Side-chain swaps in a nanobody against a phage envelope protein

The site on this phage envelope protein posed a problem of mixed chemistry. Its helices, strands and loops presented aromatic and aliphatic side chains among hydroxyls and charges, and a binder covering such a surface has to bury the greasy parts while compensating polar groups for the water they lose. All structures and binding outcomes described here were computational predictions, and none was measured.

Target sequence: MFTIEQIKAAHSKVKSGADFPAYIQDIKSLGVTFYKTYVTDGHTDYYGPNDYKKSSISSHEAILINDQCETEQFKAALKAHQNGQSDYSTFITMSAKLGIEKWTVCMDKMTCTYFDKKGKAILVEEIPH

Starting nanobody (VHH): QVQLQESGGGLVQAGGSLRLSCTTSGFTSRIYILSWFRQAPGEEREFVGAIASGSGSTDYADSVKGRFTISRDNAKNTFYLQMNSLKTEDTAVYYCARESYKYYPLPPDVWGQGTQVTVSS

This is the structural model for those sequences.
Amino acid sequence: MFTIEQIKAAHSKVKSGADFPAYIQDIKSLGVTFYKTYVTDGHTDYYGPNDYKKSSISSHEAILINDQCETEQFKAALKAHQNGQSDYSTFITMSAKLGIEKWTVCMDKMTCTYFDKKGKAILVEEIPH
Amino acid sequence: QVQLQESGGGLVQAGGSLRLSCTTSGFTSRIYILSWFRQAPGEEREFVGAIASGSGSTDYADSVKGRFTISRDNAKNTFYLQMNSLKTEDTAVYYCARESYKYYPLPPDVWGQGTQVTVSS
């Protein structure tokens, strides 16, 4: 079954967002069915069949996730980040402040879904092809 | 401009040690993952290890666990890869890289030029 080493190797081939669909196909071929990235500490859980799971290291110390989700403000912050107007630290800090707990990327659906602390889907994006 | 530069590569006999440096400049974010990769001729690039700037957490490929250690010196803006008990299969060009922050998920977006490590028997 897949390892973090294999995922990191596949990830290293991505030079820009244009390469992201190919990365998704690569880790899907390794057996990843979906993954979840958590805002609180930046780690990612990669899932496979039969509850198989591998986790990355955390990228930062725990950040408090606001109980109240500000959907429209989050959508604006996400768009700004995707347009290169904010760096990751700014984006992750704003995501926590605006009440986003995690996002999930589904290999079969080619979607990224953002969730609040209550598990409500706030935004679903299709992964560009 | 965000830049990474590796140094410290060279020729070393099997069983020996070598320390690589990755000097960083232009980093504005305090939250990132600094990773080491290596690539032998005709092979795909493979993950060696990583350190999280915020938490200090580390992770290593199984092939190097117990032999390689990643550390940092914030005063010098430098990360180190200490390689001990070197084997001929460790021969490769070694790269340091930082995770991307332009797209989600965040792939590495800055790479060094690489430094050659050659382990002779």

Residues are numbered sequentially along each chain, not by an antibody scheme. Each step applied one or more swaps to the incumbent, the best design up to that point, and was judged against it. The starting nanobody could not be placed on the target with confidence.

Step 1. R30P, in CDR1, improved predicted binding and was kept. The nanobody now took a definite position, with its Pro30 resting against target Ser89. Proline restricts the backbone and may have steadied the loop, although removing a long, charged arginine could have mattered as much. Without a reliable starting complex, the two explanations could not be separated.

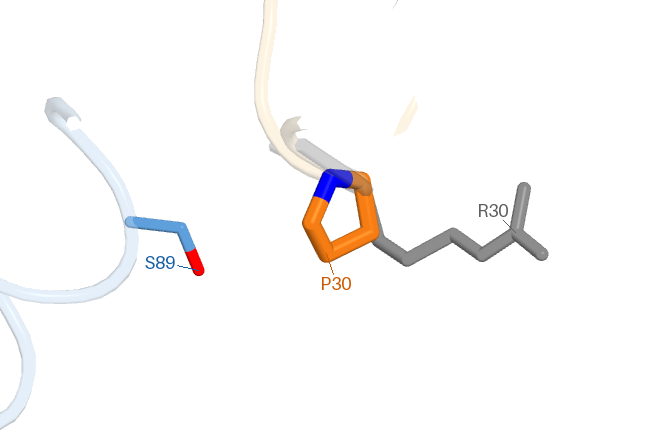
R30P beside target Ser89, with the old side chain in gray, the new one in orange and the target in blue. Dashes in these pictures mark polar contacts in a single prediction; only those that persist from model to model count as bonds in the text.

Step 2. K102T, in CDR3, was expected to help and passed into the incumbent. Lys102 had used its backbone to hydrogen-bond with target Thr37 and Trp103. Thr102 instead made a backbone hydrogen bond to target Tyr35, lay against that residue, and hydrogen-bonded to target Thr37 and Thr44. A short hydroxyl-bearing side chain probably suited this hydroxyl-rich patch better than a flexible cation did.

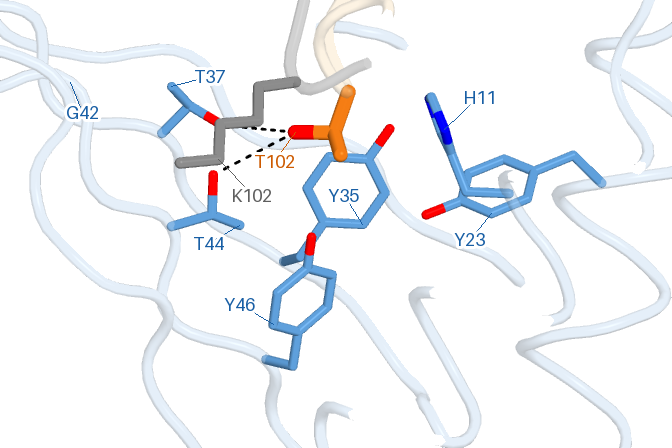
K102T with target residues including Tyr35, Thr37 and Thr44.

Step 3. D59L+Y104T gave a far poorer predicted binder and was dropped. No dependable binding position remained. In CDR2, Asp59 had only grazed target Ile4 and Ile57, whereas Tyr104 in CDR3 had nestled against target Phe20, Cys112, Ile127 and Pro128. Threonine cannot cover a hydrophobic patch as a ring can, which made Y104T the likelier cause, but neither swap was tested alone.

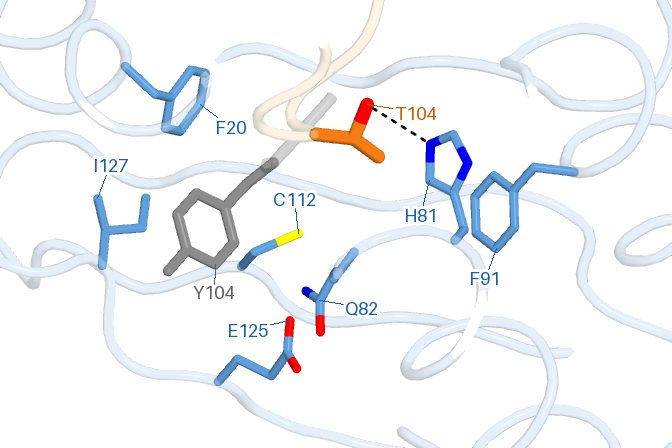
Y104T with target residues including Phe20, Cys112 and Ile127.

Step 4. S100Q sharply reduced predicted binding, so the incumbent stood. Ser100 in CDR3 had hydrogen-bonded to target His11 through both backbone and side chain, and with glutamine the complex could no longer be modelled confidently. The longer side chain may simply have lacked room, though there was no trustworthy structure in which to check.

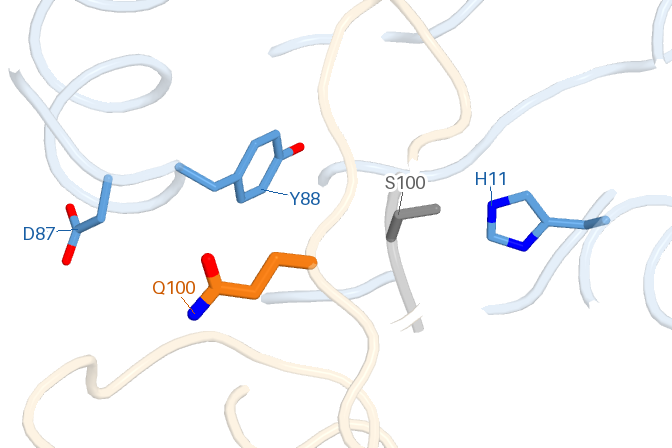
S100Q with target His11, Asp87 and Tyr88.

Step 5. S29D, in CDR1, was expected to enhance affinity and was carried forward. Ser29 had merely leaned on target Asp87. Asp29 touched both Asp87 and Tyr88 of the target, and hydrogen-bonded to the backbone of Tyr88 and Ser89 and to the Ser89 side chain. A carboxylate is a good acceptor for backbone amides and hydroxyls, and these bonds apparently outweighed the nearby negative charge of Asp87.

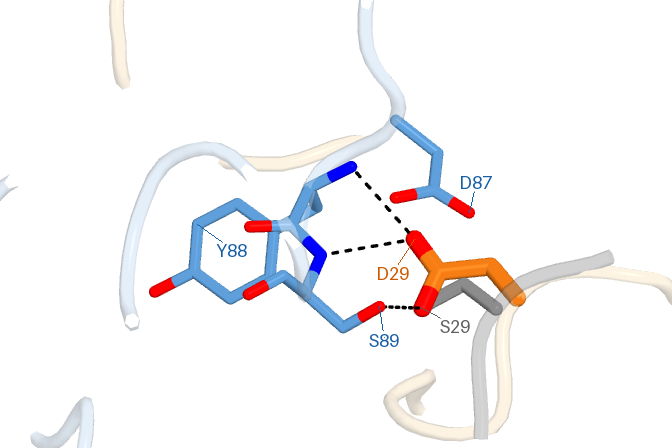
S29D with target Asp87, Tyr88 and Ser89.

Step 6. D59P+Y104H was expected to hurt and was set aside. The nanobody docked differently, and its residue 59 left target Ile57 to brush Asp87 and Thr90. Like the tyrosine, binder His104 lay against target Phe20, but it exchanged Pro128 for Cys112 and hydrogen-bonded to Tyr35. Either a backbone strained by proline or a smaller, more polar ring could have been responsible.

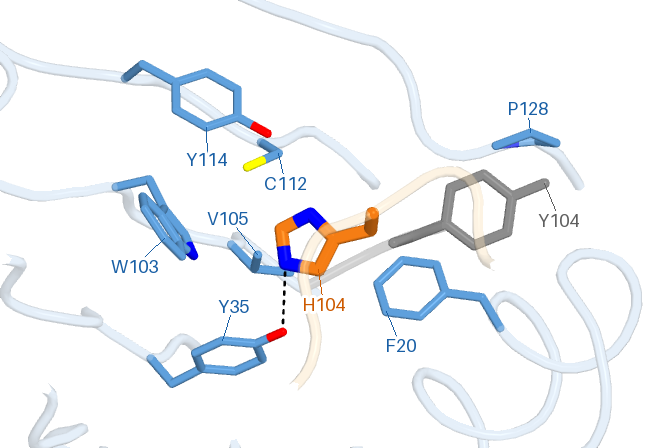
Y104H with target residues including Phe20, Tyr35, Cys112 and Pro128.

Step 7. P105N left predicted binding essentially unchanged and was not adopted. In CDR3, the packing of Pro105 against target Gln82 gave way to a hydrogen bond from Asn105 to that residue's backbone. Elsewhere, binder Ser100 lost its side-chain bond to target His11, binder Thr102 its backbone bond to target Tyr35, and binder Tyr104 its contact with target Phe20. Either the new bond compensated, or those particular contacts contributed little.

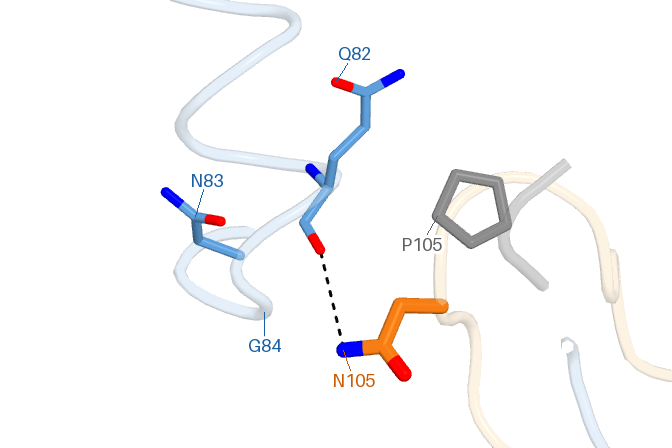
P105N with target Gln82, Asn83 and Gly84.

Step 8. D29F was expected to reduce affinity greatly, and the aspartate stayed. Phe29 still lay against target Asp87 and also met Ser89, but its ring could make none of the carboxylate's hydrogen bonds to Tyr88 and Ser89. Binder Ile31 gained a backbone bond to target Ser89, while binder Ser100 lost a bond to target His11. Relief of the charge repulsion seemed a poor return for giving up the polar network.

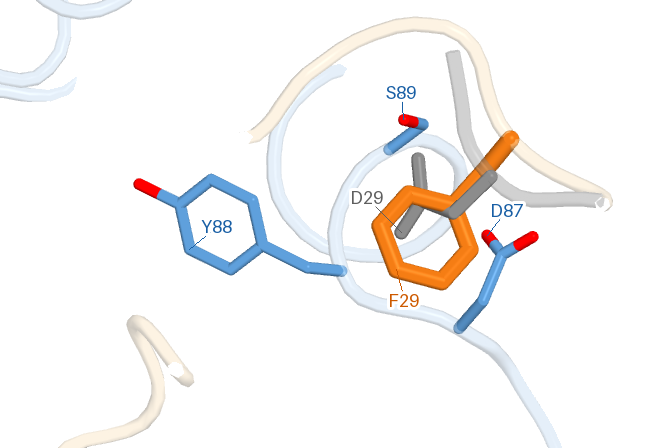
D29F with target Asp87, Tyr88 and Ser89.

Step 9. S55Y+S57D, in CDR2, made a poorer predicted binder and was discarded. Ser55 had hydrogen-bonded to the backbone and side chain of target Ser58 and touched His60, whereas Tyr55 lay against Glu61. Binder Ser57 had sat against target Ile57, but Asp57 only skimmed Ile57 and Ser58. The main-chain bond between binder Gly54 and target Ser59 also went, replaced by a bond from binder Ser53. Added bulk or charge may have disturbed the close fit of this loop, with the share of each swap unresolved.

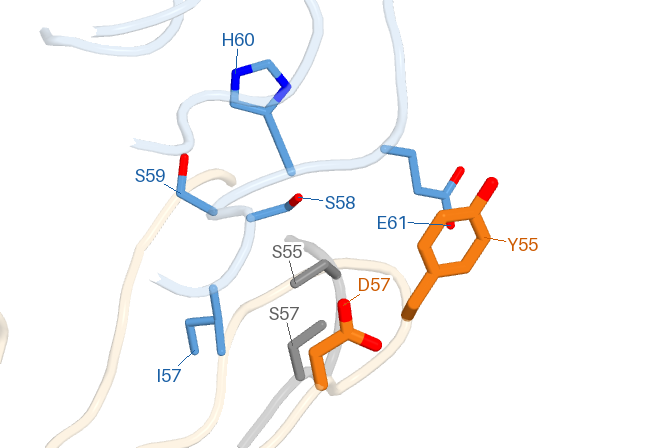
S55Y+S57D with the target stretch from Ile57 to Glu61.

Step 10. With S55T, predicted binding was about the same, and the incumbent remained. Thr55 contacted target His60 and Glu61 without the serine's hydrogen bonds to Ser58, and binder Ser57 came away from target Ile57. Those interactions therefore looked replaceable, and their loss alone was unlikely to explain step 9.

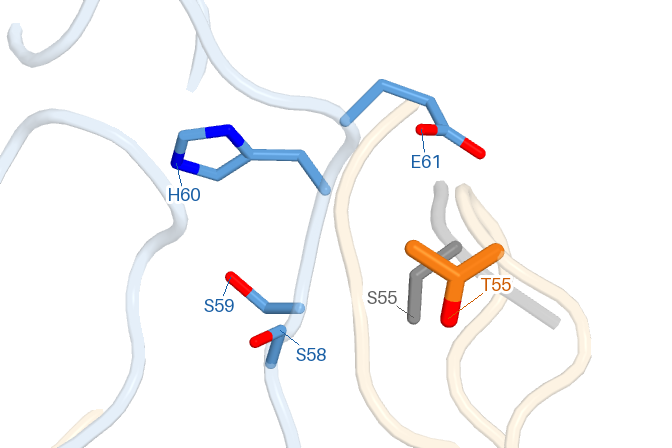
S55T with target Ser58, Ser59, His60 and Glu61.

Step 11. Y101H+P107V, in CDR3, produced a better predicted binder, and both swaps were retained. His101 sat against target Tyr88 as the tyrosine had, and neither proline nor valine at 107 held a consistent target contact. The visible gain was indirect, with binder Pro108 settling against target Ser16. The loop may have adjusted its shape, but the contacts explained little and singled out neither swap.

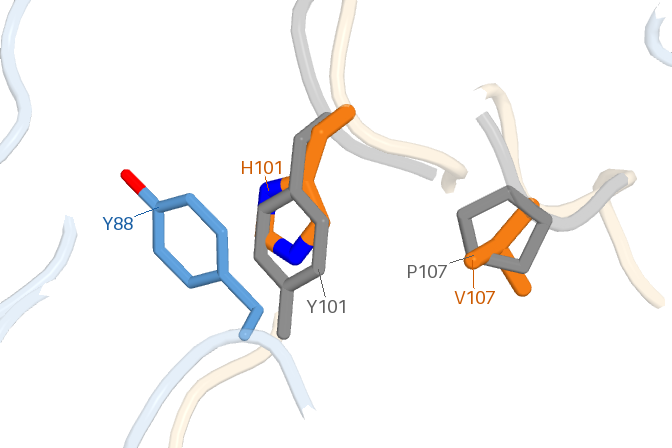
Y101H+P107V with target Tyr88.

Step 12. A52G, in CDR2, made no appreciable difference to predicted binding and did not displace the incumbent. Ala52 had pressed against target Ser59, whereas glycine made only glancing contact with Ile57 through Ser59. Binder Ile33 picked up target Ile57 as binder Asp59 let go of it, and binder Ser55 gained packing against target Ser58 and a main-chain bond with Ser59. Removing the methyl group seemed to trade contacts about evenly.

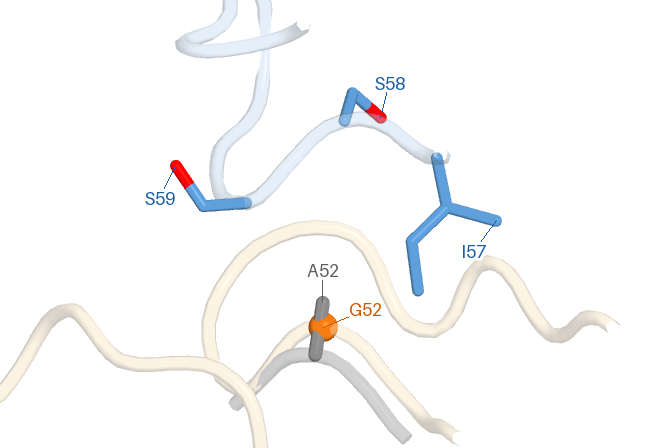
A52G with target Ile57, Ser58 and Ser59.

Step 13. A52G+P105A improved predicted binding, and the pair entered the incumbent. The contacts around Gly52 rearranged as in step 12, but the nanobody also shifted on the target. Its residue 105 left target Gln82 and, as alanine, lightly touched Phe20, Tyr23 and Tyr35. Binder Ser100 gave up a bond to target His11, and binder Tyr103 its contact with target Trp103. Since A52G alone had been neutral, P105A made the difference, though it may have needed the glycine. The alanine's faint contacts hardly explained the gain, and a less constrained CDR3 perhaps seated itself better.

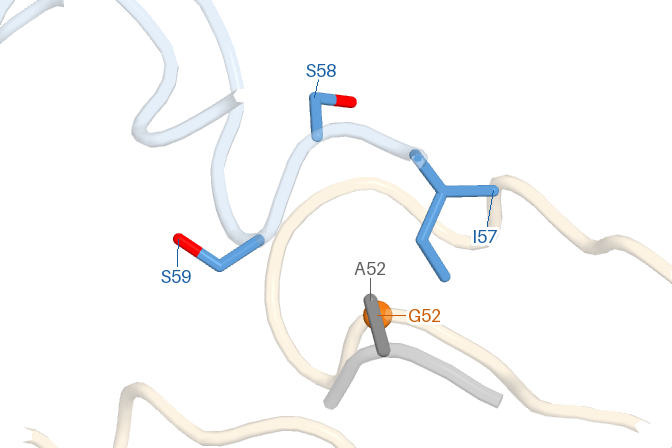
The A52G swap of this pair, with target Ile57, Ser58 and Ser59.

Step 14. I51Y+V107Q was expected to reduce affinity and was not kept. Binder residue 51 scarcely reached target Ile57 in either form. Gln107 preserved the valine's contacts, by now with target His11 and Val14, and added a hydrogen bond to His11. In CDR1, however, Asp29 lost its bonds to target Tyr88 and Ser89, while binder Tyr32 moved against those residues and His60. That loss plausibly outweighed the local gain, although which swap caused it was unclear.

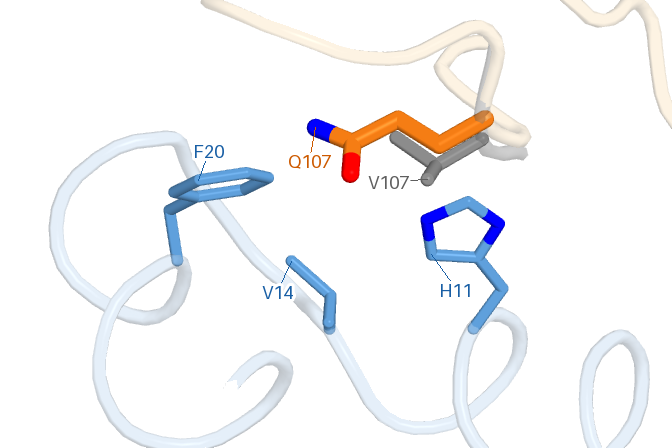
V107Q with target His11, Val14 and Phe20.

Step 15. G52N+Y104K reduced predicted binding by a wide margin and was rejected. Asn52 hydrogen-bonded to target Ser58 and lay against Ser59, but binder Ser55 lost its own bonds to Ser58, and binder Gly54 its main-chain pairing with Ser59. Lys104 kept the contacts with target Phe20 and Cys112 and the backbone bond to Tyr35. It formed a salt bridge to target Glu125 in place of a hydrogen bond, but no longer reached Ile127. Crowding in CDR2, the cost of placing a charge on a hydrophobic patch, or both could have accounted for the result.

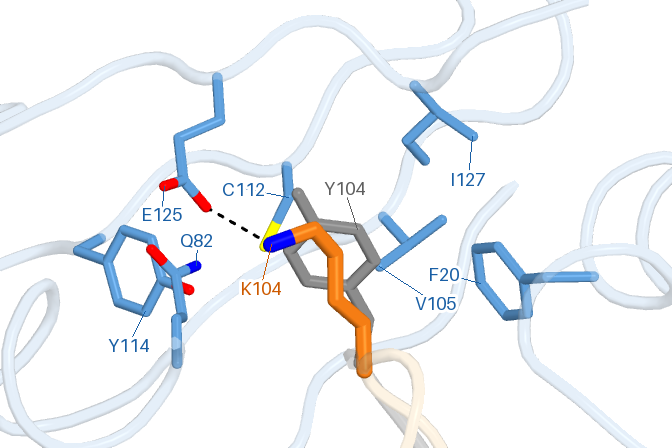
Y104K with target residues including Phe20, Cys112, Glu125 and Ile127.

The best design overall was the incumbent from step 13, carrying S29D+R30P+A52G+Y101H+K102T+P105A+P107V. It was a far better predicted binder than the start, with a confidently modelled interface.

Final sequence: QVQLQESGGGLVQAGGSLRLSCTTSGFTDPIYILSWFRQAPGEEREFVGAIGSGSGSTDYADSVKGRFTISRDNAKNTFYLQMNSLKTEDTAVYYCARESHTYYALVPDVWGQGTQVTVSS

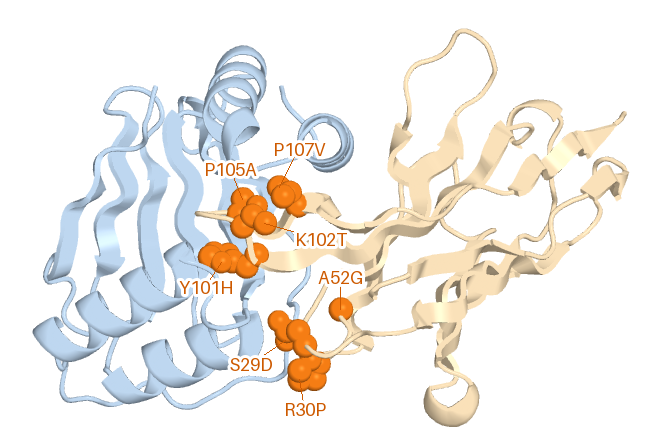
The whole final complex, with the target in pale blue, the binder in pale orange and the side chains that differ from the start as orange spheres.

For this target, the predictions favored a small hydrogen-bond acceptor, aspartate, at binder position 29 to engage target Tyr88 and Ser89, with proline beside it at 30. At binder position 104 they favored tyrosine, which covered target Phe20, Cys112 and Ile127 and bonded to Glu125, although its replacements were all tested alongside other swaps. In CDR2 they favored small residues, glycine or alanine at 52 and serine or threonine at 55, with Gly54 paired to the backbone of target Ser59.

In CDR3, the preferred combination was Ser100, His101, Thr102, Ala105 and Val107. In the final model His101 bonded to target His81 amid Tyr88, Phe91 and Trp103, and Val107 covered target His11 and Val14. Binder Glu99 formed a salt bridge with target Lys8, and framework Phe37, Phe47 and Trp111 lay along the target's first helix, though these positions were never varied. The predictions argued against phenylalanine at binder position 29 and glutamine at 100 and, less certainly, against added bulk in CDR2 or a smaller or charged residue at 104. A new hydrogen bond or salt bridge was no assurance of better predicted binding when contacts elsewhere gave way.